The target is an ATP-binding protein from Streptomyces.

Target sequence: MSSATAPHRVSAAPSLAVTLENTPEAAAVARDVAGDFLKGLGPPPDRDASDAVVLIVSELVTNAVRHTLTRTCTLSLAAAPGTVTVAVSDASPRPPCERNPDVRGEGGGFGWPMVRRLAVSTSVETSAQGKTVTAVVAREGRRSA

Starting antibody Fv, with heavy (HC) and light (LC) chains each numbered sequentially: VH: QVQLQESGPGLVKPSETLSLTCTVSGFPIGTRSWHWVRQAPGKGLEWLGVIFGVELTSYNTPFTSRLTISVDTSKNQFSLKLSSVTAADTAVYYCARSRWGELVHWGQGTLVTVSS VL: EIVLTQSPDFQSVTPKEKVTITCRASQSIGDNVHWYQQKPDQSPKLLIKHASELESGIPSRFSGSGSGTDFTLTINSLEAEDAATYYCQQGYVLPFTFGQGTKLEIK

Predicted complex (target, then binder):
Amino acid sequence: MSSATAPHRVSAAPSLAVTLENTPEAAAVARDVAGDFLKGLGPPPDRDASDAVVLIVSELVTNAVRHTLTRTCTLSLAAAPGTVTVAVSDASPRPPCERNPDVRGEGGGFGWPMVRRLAVSTSVETSAQGKTVTAVVAREGRRSA
Amino acid sequence: QVQLQESGPGLVKPSETLSLTCTVSGFPIGTRSWHWVRQAPGKGLEWLGVIFGVELTSYNTPFTSRLTISVDTSKNQFSLKLSSVTAADTAVYYCARSRWGELVHWGQGTLVTVSS
Amino acid sequence: EIVLTQSPDFQSVTPKEKVTITCRASQSIGDNVHWYQQKPDQSPKLLIKHASELESGIPSRFSGSGSGTDFTLTINSLEAEDAATYYCQQGYVLPFTFGQGTKLEIK
Repeated sequence: MSSATAPHRVSAAPSLAVTLENTPEAAAVARDVAGDFLKGLGPPPDRDASDAVVLIVSELVTNAVRHTLTRTCTLSLAAAPGTVTVAVSDASPRPPCERNPDVRGEGGGFGWPMVRRLAVSTSVETSAQGKTVTAVVAREGRRSA
Repeated sequence: QVQLQESGPGLVKPSETLSLTCTVSGFPIGTRSWHWVRQAPGKGLEWLGVIFGVELTSYNTPFTSRLTISVDTSKNQFSLKLSSVTAADTAVYYCARSRWGELVHWGQGTLVTVSS
Repeated sequence: EIVLTQSPDFQSVTPKEKVTITCRASQSIGDNVHWYQQKPDQSPKLLIKHASELESGIPSRFSGSGSGTDFTLTINSLEAEDAATYYCQQGYVLPFTFGQGTKLEIK
């Protein structure tokens, strides 16, 4: 719910979805998108939370680029009271017999355990149409220091 | 290499709408944040607004009722419309790209004069 | 809205001298200050980002420092080509804001 007393476009509940070309530069582009999105929040998340969001974006986009044959993936960012949600969607179909190792970063990435440590929750949804990896990050870091 | 170029009429009559376009070359417009900034003759820089990607906008408070920023991804352009202009809107208008809050790339600017 | 106040508004300086320009923010903004140089009839040019990071291609005589509310741009050995107006900008929250500018002239 938005109170609508300020310029509406960067409000208490903004969201953004961008289509990224699956190139070696995709993660760098994604980090920039996330950084700009976070700067548009009023107030922005604390530094640790902002760093966590950017790192998660980088890891999820890198994983999507590495494990897909399609030209693009979609990065979605949504803010809510207390959280920022990161989602990366890959519309690439997968063979029916293949297990779903793609979001884990096996062999090429340390990243999924780190994503789980930094996020308050994660999920992976897979279908014939592709997959979406989601991570929810608290706006105020989860540590007390 | 990224290049931004403003275009549009240099003269606009009072009460009409100022309309400018920024053409971007060097990378796709829909994955970046794009700003309009203006500078009245002899004055400082004034931030007008931003569009994130293709849809999410934020405008500086004095302009919320008059300003629209939009993107045309097929032409790799973003645009500014400022309605109900007065002589106070006479300025050099710059388009710019942000990265992490800094305005890293700027167009060359285009002077718009509001006069009868 | 975060107000940035620069000092001085104007300074006439001799080549090879050290020049210091300050920017004070109305609230803490961490290191989210960026500095621009604008020469007559030109667009602004990013010099320093995030308070202290030199932008690629900018001469090393330029440096920046500060955090929180107090920031400084330094030109360690002024050259004639540095005559320009300098702006600080906060990139912490929207709306982005600029300082009023500091004009440097060469004696």

All structures and binding outcomes here are computed predictions, not laboratory measurements.

## Variant 1

Binding-wise, the variant with HC Trp100→Asn and LC Val93→Thr is predicted to be severely impaired. In the starting template, HC Trp100 in CDR-H3 lies against target Gly35 and Val54, hydrogen-bonds to target Asp32, and bonds through its backbone to target Asp36. LC Val93 in CDR-L3 touches target Pro44. The variant has no reliable modelled placement. Losing the large ring is a plausible cause, though the changes are not separated.

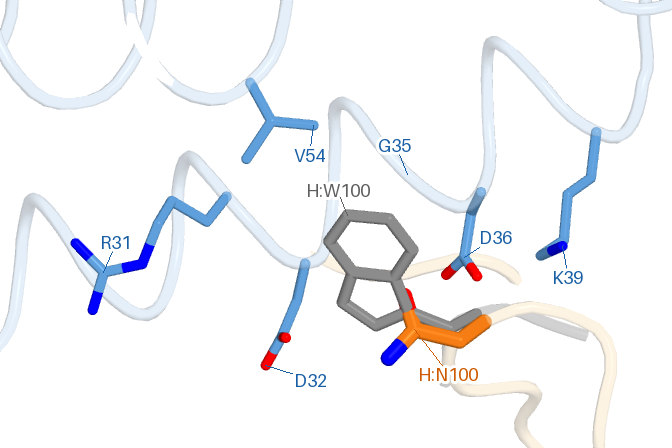
HC Trp100→Asn, with the old side chain gray, the new one orange, and target residues including Asp32, Gly35 and Val54 blue. Throughout, dashed lines are the polar contacts of just the one model drawn; the text goes by what most predictions agree on, which may be fewer bonds.

## Variant 2

Introduced together, HC Ser58→Tyr and LC Val93→Thr are a predicted improvement for binding. HC Ser58 in CDR-H2 only grazes target Arg9 and Val10, whereas tyrosine rests on target Gly40 and hydrogen-bonds to its backbone. LC Thr93 keeps valine's contact with target Pro44 and adds a hydrogen bond to the backbone of target Leu41. Either hydroxyl may help by pairing with exposed main chain. Both changes enter the template.

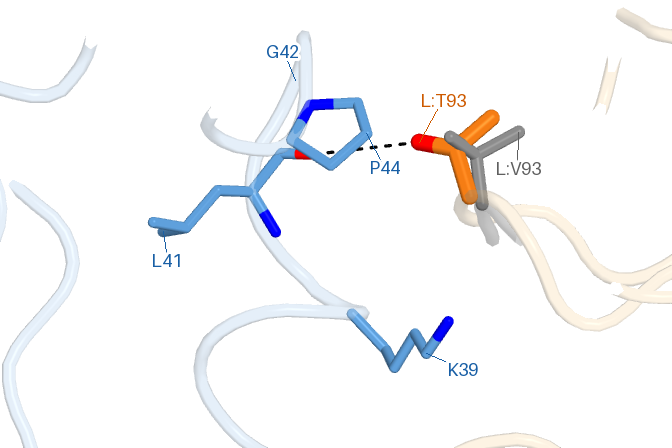
LC Val93→Thr beside target Lys39, Leu41, Gly42 and Pro44.

## Variant 3

With HC Tyr59→Met and LC Tyr92→Asn, the variant is expected to bind far less strongly than the template. HC Tyr59 in CDR-H2 scarcely reaches target Pro7, while LC Tyr92 in CDR-L3 sits against target Pro44. No dependable complex emerges. Aromatic rings pack well on proline, so the LC change is the likelier cause, although it is not isolated.

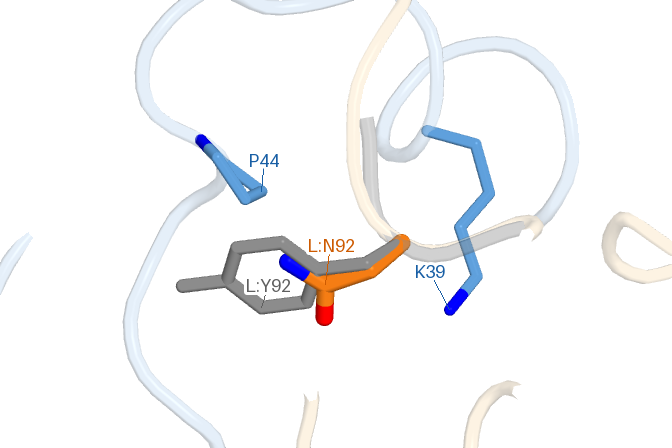
LC Tyr92→Asn, laid onto the template's pose, near target Lys39 and Pro44.

## Variant 4

Predicted binding is greatly impaired for the variant with HC Phe52→Ala and LC Thr93→Ser. In the template, HC Phe52 in CDR-H2 covers target Leu16 and Asp36, and LC Thr93 engages target Leu41 and Pro44. The variant cannot be placed with confidence. Serine retains a hydroxyl, whereas alanine gives up most of the hydrophobic bulk, which suggests an unfilled space beside target Leu16.

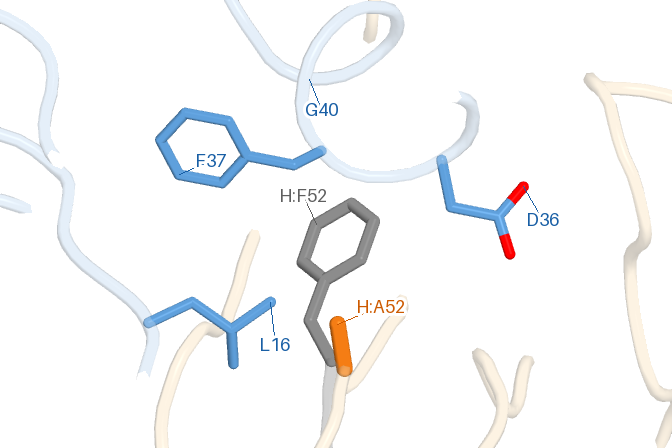
HC Phe52→Ala, laid onto the template's pose, with target Leu16, Asp36, Phe37 and Gly40.

## Variant 5

In this binder, HC Leu56→His with LC Leu94→Asn is a large setback for computed binding. HC Leu56 in CDR-H2 occupies a hydrophobic patch of target Pro14, Leu16 and Phe37, and LC Leu94 in CDR-L3 rests on target Gly40. The new contacts are uncertain because the variant finds no convincing orientation. Both replacements are more polar, and either could be costly to bury.

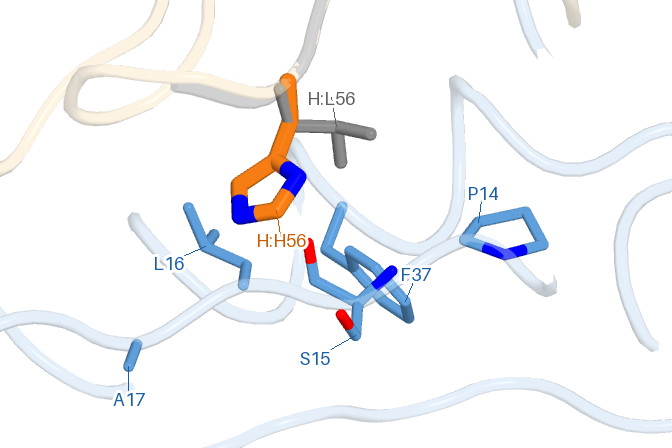
HC Leu56→His, overlaid on the template's pose, near target Pro14, Leu16 and Phe37.

## Variant 6

The variant carrying HC Gly30→Leu and HC Trp100→His is predicted to bind much more weakly than the template. HC Gly30 in CDR-H1 only brushes target Val18, while HC Trp100 spans target Asp32, Gly35 and Val54. No trustworthy bound structure results. Histidine may be too small and polar for that surface, or leucine may distort a loop that needs glycine's flexibility.

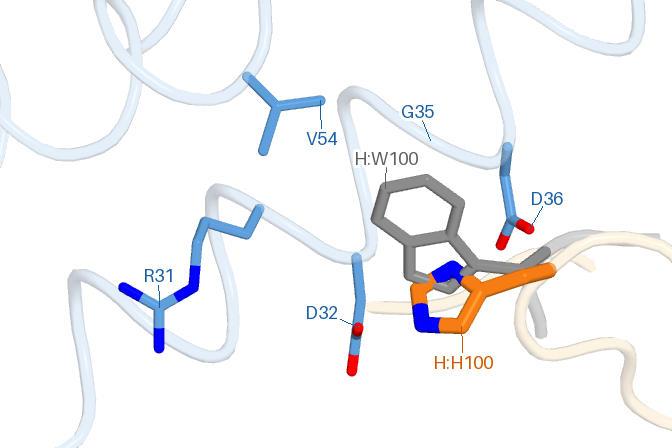
HC Trp100→His, overlaid on the template's pose, with target Asp32, Gly35, Asp36 and Val54.

## Variant 7

Binding-wise, the variant with HC Arg32→Tyr and HC Phe52→Leu is predicted to be improved. HC Tyr32 in CDR-H1 keeps arginine's contact with target Val29, a nonpolar partner that may suit a ring better. HC Leu52 still meets target Leu16 and Asp36 and also reaches Phe37, so this position apparently needs no aromatic ring.

Elsewhere, LC Thr93 gains a hydrogen bond to the backbone of target Lys39, and HC Arg99 loses its salt bridge with target Asp32. Neither change can be credited alone, and both join the template.

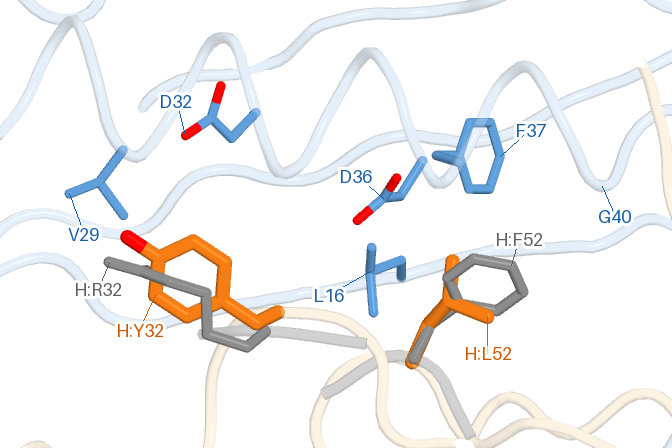
HC Phe52→Leu and HC Arg32→Tyr with target Leu16, Val29, Asp32, Asp36 and Phe37.

## Variant 8

Introduced together, HC Tyr59→Thr and HC Trp100→Tyr are roughly neutral for predicted binding. HC position 59 loses only a glancing contact with target Ala4. HC Tyr100 gives up tryptophan's contacts with target Arg31 and Asp32, but still packs against Gly35 and Val54, keeps the backbone bond to Asp36 and adds contact with Lys39. Another large ring seems able to do much the same job. The template stays as it is.

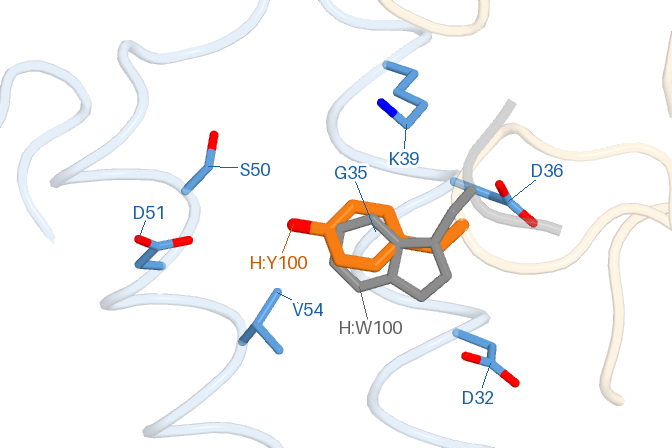
HC Trp100→Tyr among target Asp32, Gly35, Asp36, Lys39 and Val54.

## Variant 9

With HC Trp100→Tyr and LC Leu94→Trp, the variant is expected to bind about as strongly as the template. Here HC Tyr100 retains only the contact with target Gly35. LC Trp94 lies against target Asp36 and Lys39, replacing leucine's packing on Gly40 and its main-chain bond with Lys39. LC Asn32 also loses its hydrogen bond to target Lys39. The broader ring at LC position 94 may offset these losses. Neither change is kept.

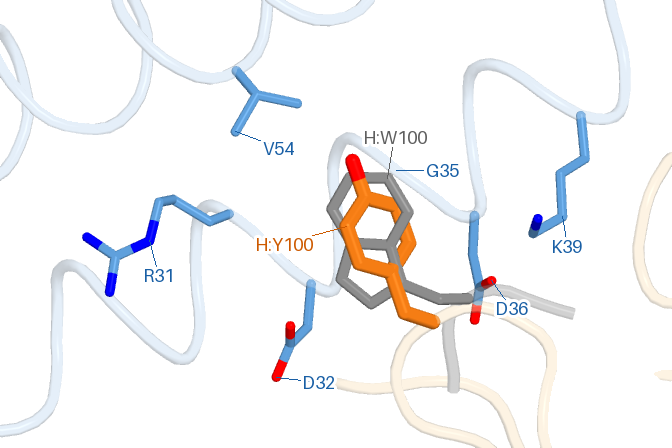
HC Trp100→Tyr with target Arg31, Asp32, Gly35 and Val54.

## Variant 10

Modelled binding is sharply impaired for the HC Ser98→Pro variant. This CDR-H3 serine only skims target Asp36, and proline likewise skims Asp32 and Asp36, but the binder shifts position. HC Leu56, Arg99 and Trp100 lose their packing on target Pro14, Asp32 and Gly35, respectively, while HC Arg97 gains a salt bridge with target Asp32. Proline's constrained backbone probably reshapes the loop and displaces its neighbours.

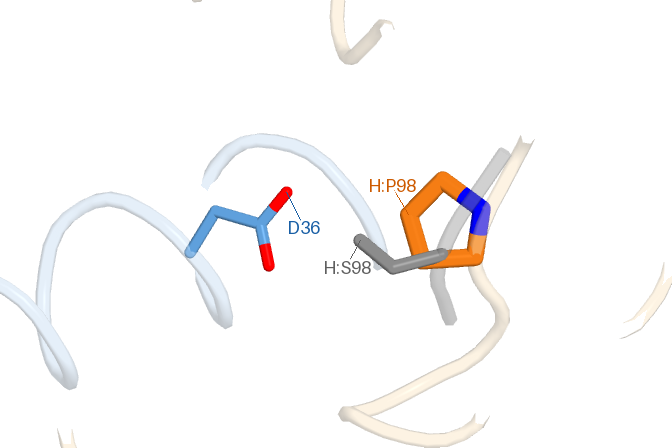
HC Ser98→Pro near target Asp36, with the template binder laid onto the new pose.

## Variant 11

In this binder, HC Leu56→Arg with HC Tyr59→Phe is a major predicted setback for binding. HC Tyr59 hardly touches target Ala4, whereas HC Leu56 sits on target Pro14, Leu16 and Phe37. The variant yields no reliable binding geometry. A charge on that hydrophobic patch is the likelier problem, consistent with the histidine in variant 5, though neither replacement is tested alone.

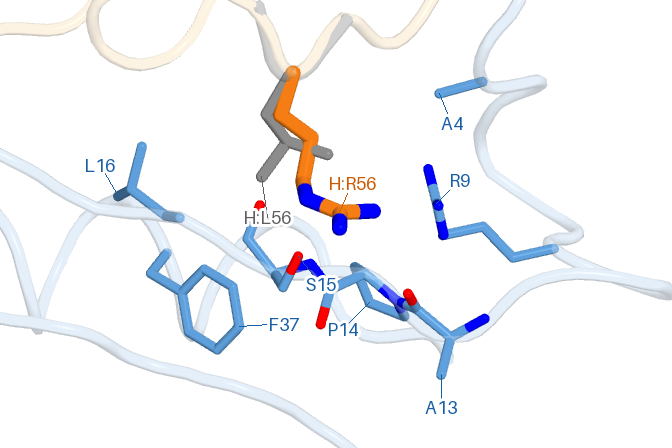
HC Leu56→Arg, laid onto the template's pose, near target Arg9, Pro14, Leu16 and Phe37.

## Variant 12

The LC Leu94→Tyr variant is predicted to bind more strongly than the template. Tyrosine preserves leucine's contact with target Gly40 and its main-chain bond with target Lys39. It adds packing on that lysine and a hydrogen bond to the backbone of target Asp36, which the tryptophan in variant 9 does not make. These gains apparently outweigh the lost bond between LC Asn32 and target Lys39. The change is carried forward.

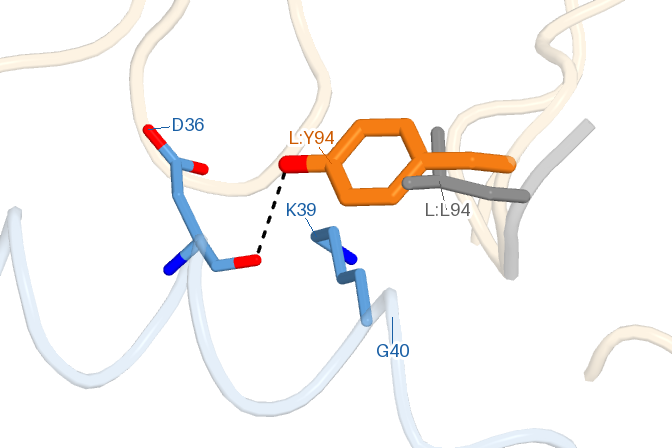
LC Leu94→Tyr beside target Asp36, Lys39 and Gly40.

## Variant 13

Binding-wise, the HC Glu55→Arg variant is essentially unchanged in the prediction. This CDR-H2 glutamate touches target Ala4, whereas arginine finds no lasting partner. LC Asn32 regains its hydrogen bond to target Lys39. The tolerated reversal suggests that charge matters little here. The template keeps glutamate.

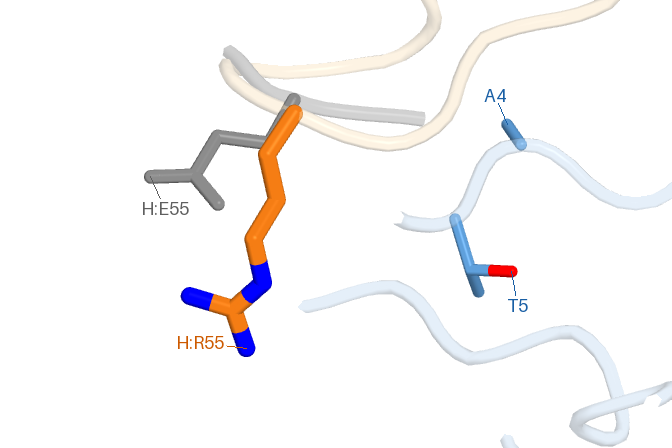
HC Glu55→Arg near target Ala4 and Thr5.

## Variant 14

Introduced into this binder, HC Thr57→Ser is about neutral for computed binding. The CDR-H2 threonine has no consistent target contact, and serine only grazes target Ala6, Pro7 and His8. The missing methyl group probably contributes little to the interface. The change is not adopted.

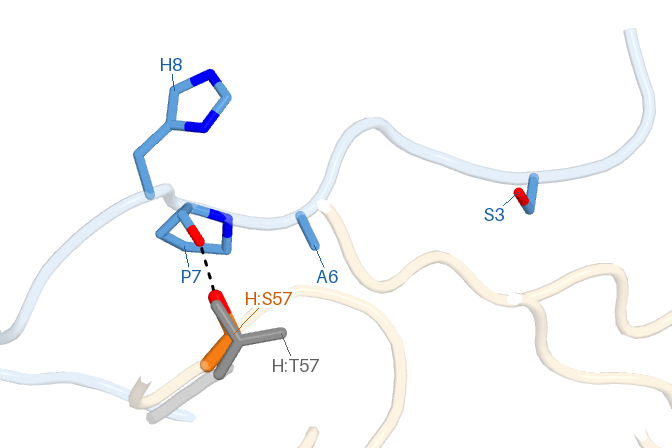
HC Thr57→Ser near target Ser3, Ala6, Pro7 and His8.

## The resulting design

Variant 12 is the best overall, with far better predicted binding than the start and a confidently modelled interface. It carries HC Arg32→Tyr, Phe52→Leu and Ser58→Tyr, together with LC Val93→Thr and Leu94→Tyr.

Final sequence: VH: QVQLQESGPGLVKPSETLSLTCTVSGFPIGTYSWHWVRQAPGKGLEWLGVILGVELTYYNTPFTSRLTISVDTSKNQFSLKLSSVTAADTAVYYCARSRWGELVHWGQGTLVTVSS VL: EIVLTQSPDFQSVTPKEKVTITCRASQSIGDNVHWYQQKPDQSPKLLIKHASELESGIPSRFSGSGSGTDFTLTINSLEAEDAATYYCQQGYTYPFTFGQGTKLEIK

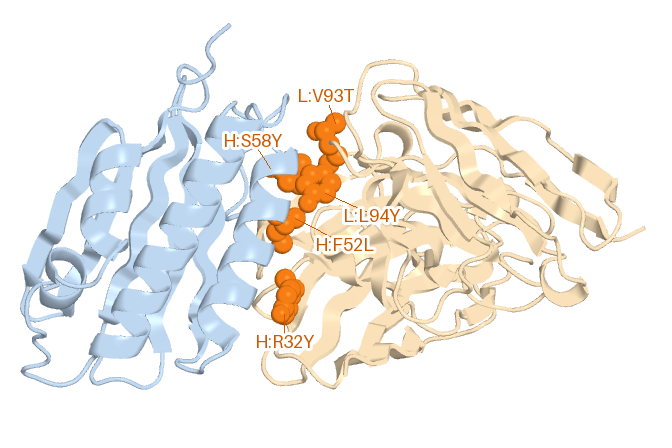
The final complex, with the target pale blue, the binder pale orange, and side chains that differ from the start as orange spheres.

## What the target wants

Along the target helix from Val29 to Gly40, the predictions favor large rings and hydrogen-bond donors. HC position 100 suits tryptophan, or comparably tyrosine, over target Gly35 and Val54. HC Tyr32 covers target Val29, while HC Ser33, HC Ser98 and the CDR-H3 backbone bond to target Asp36. On the neighbouring patch of target Leu16 and Phe37, they favor hydrophobic side chains, with leucine at HC positions 52 and 56.

Near the helix's end, they favor hydroxyls that reach the target backbone: HC Tyr58, LC Thr93 and LC Tyr94, of which only the last has its benefit isolated. LC Tyr92 and Thr93 supply packing on target Pro44. HC positions 55 and 57 appear tolerant.

The predictions argue against proline at HC position 98. On the less direct evidence of paired changes, they also disfavor alanine at HC 52, polar or charged residues at HC 56, smaller polar residues at HC 100, and asparagine at LC 92 or 94.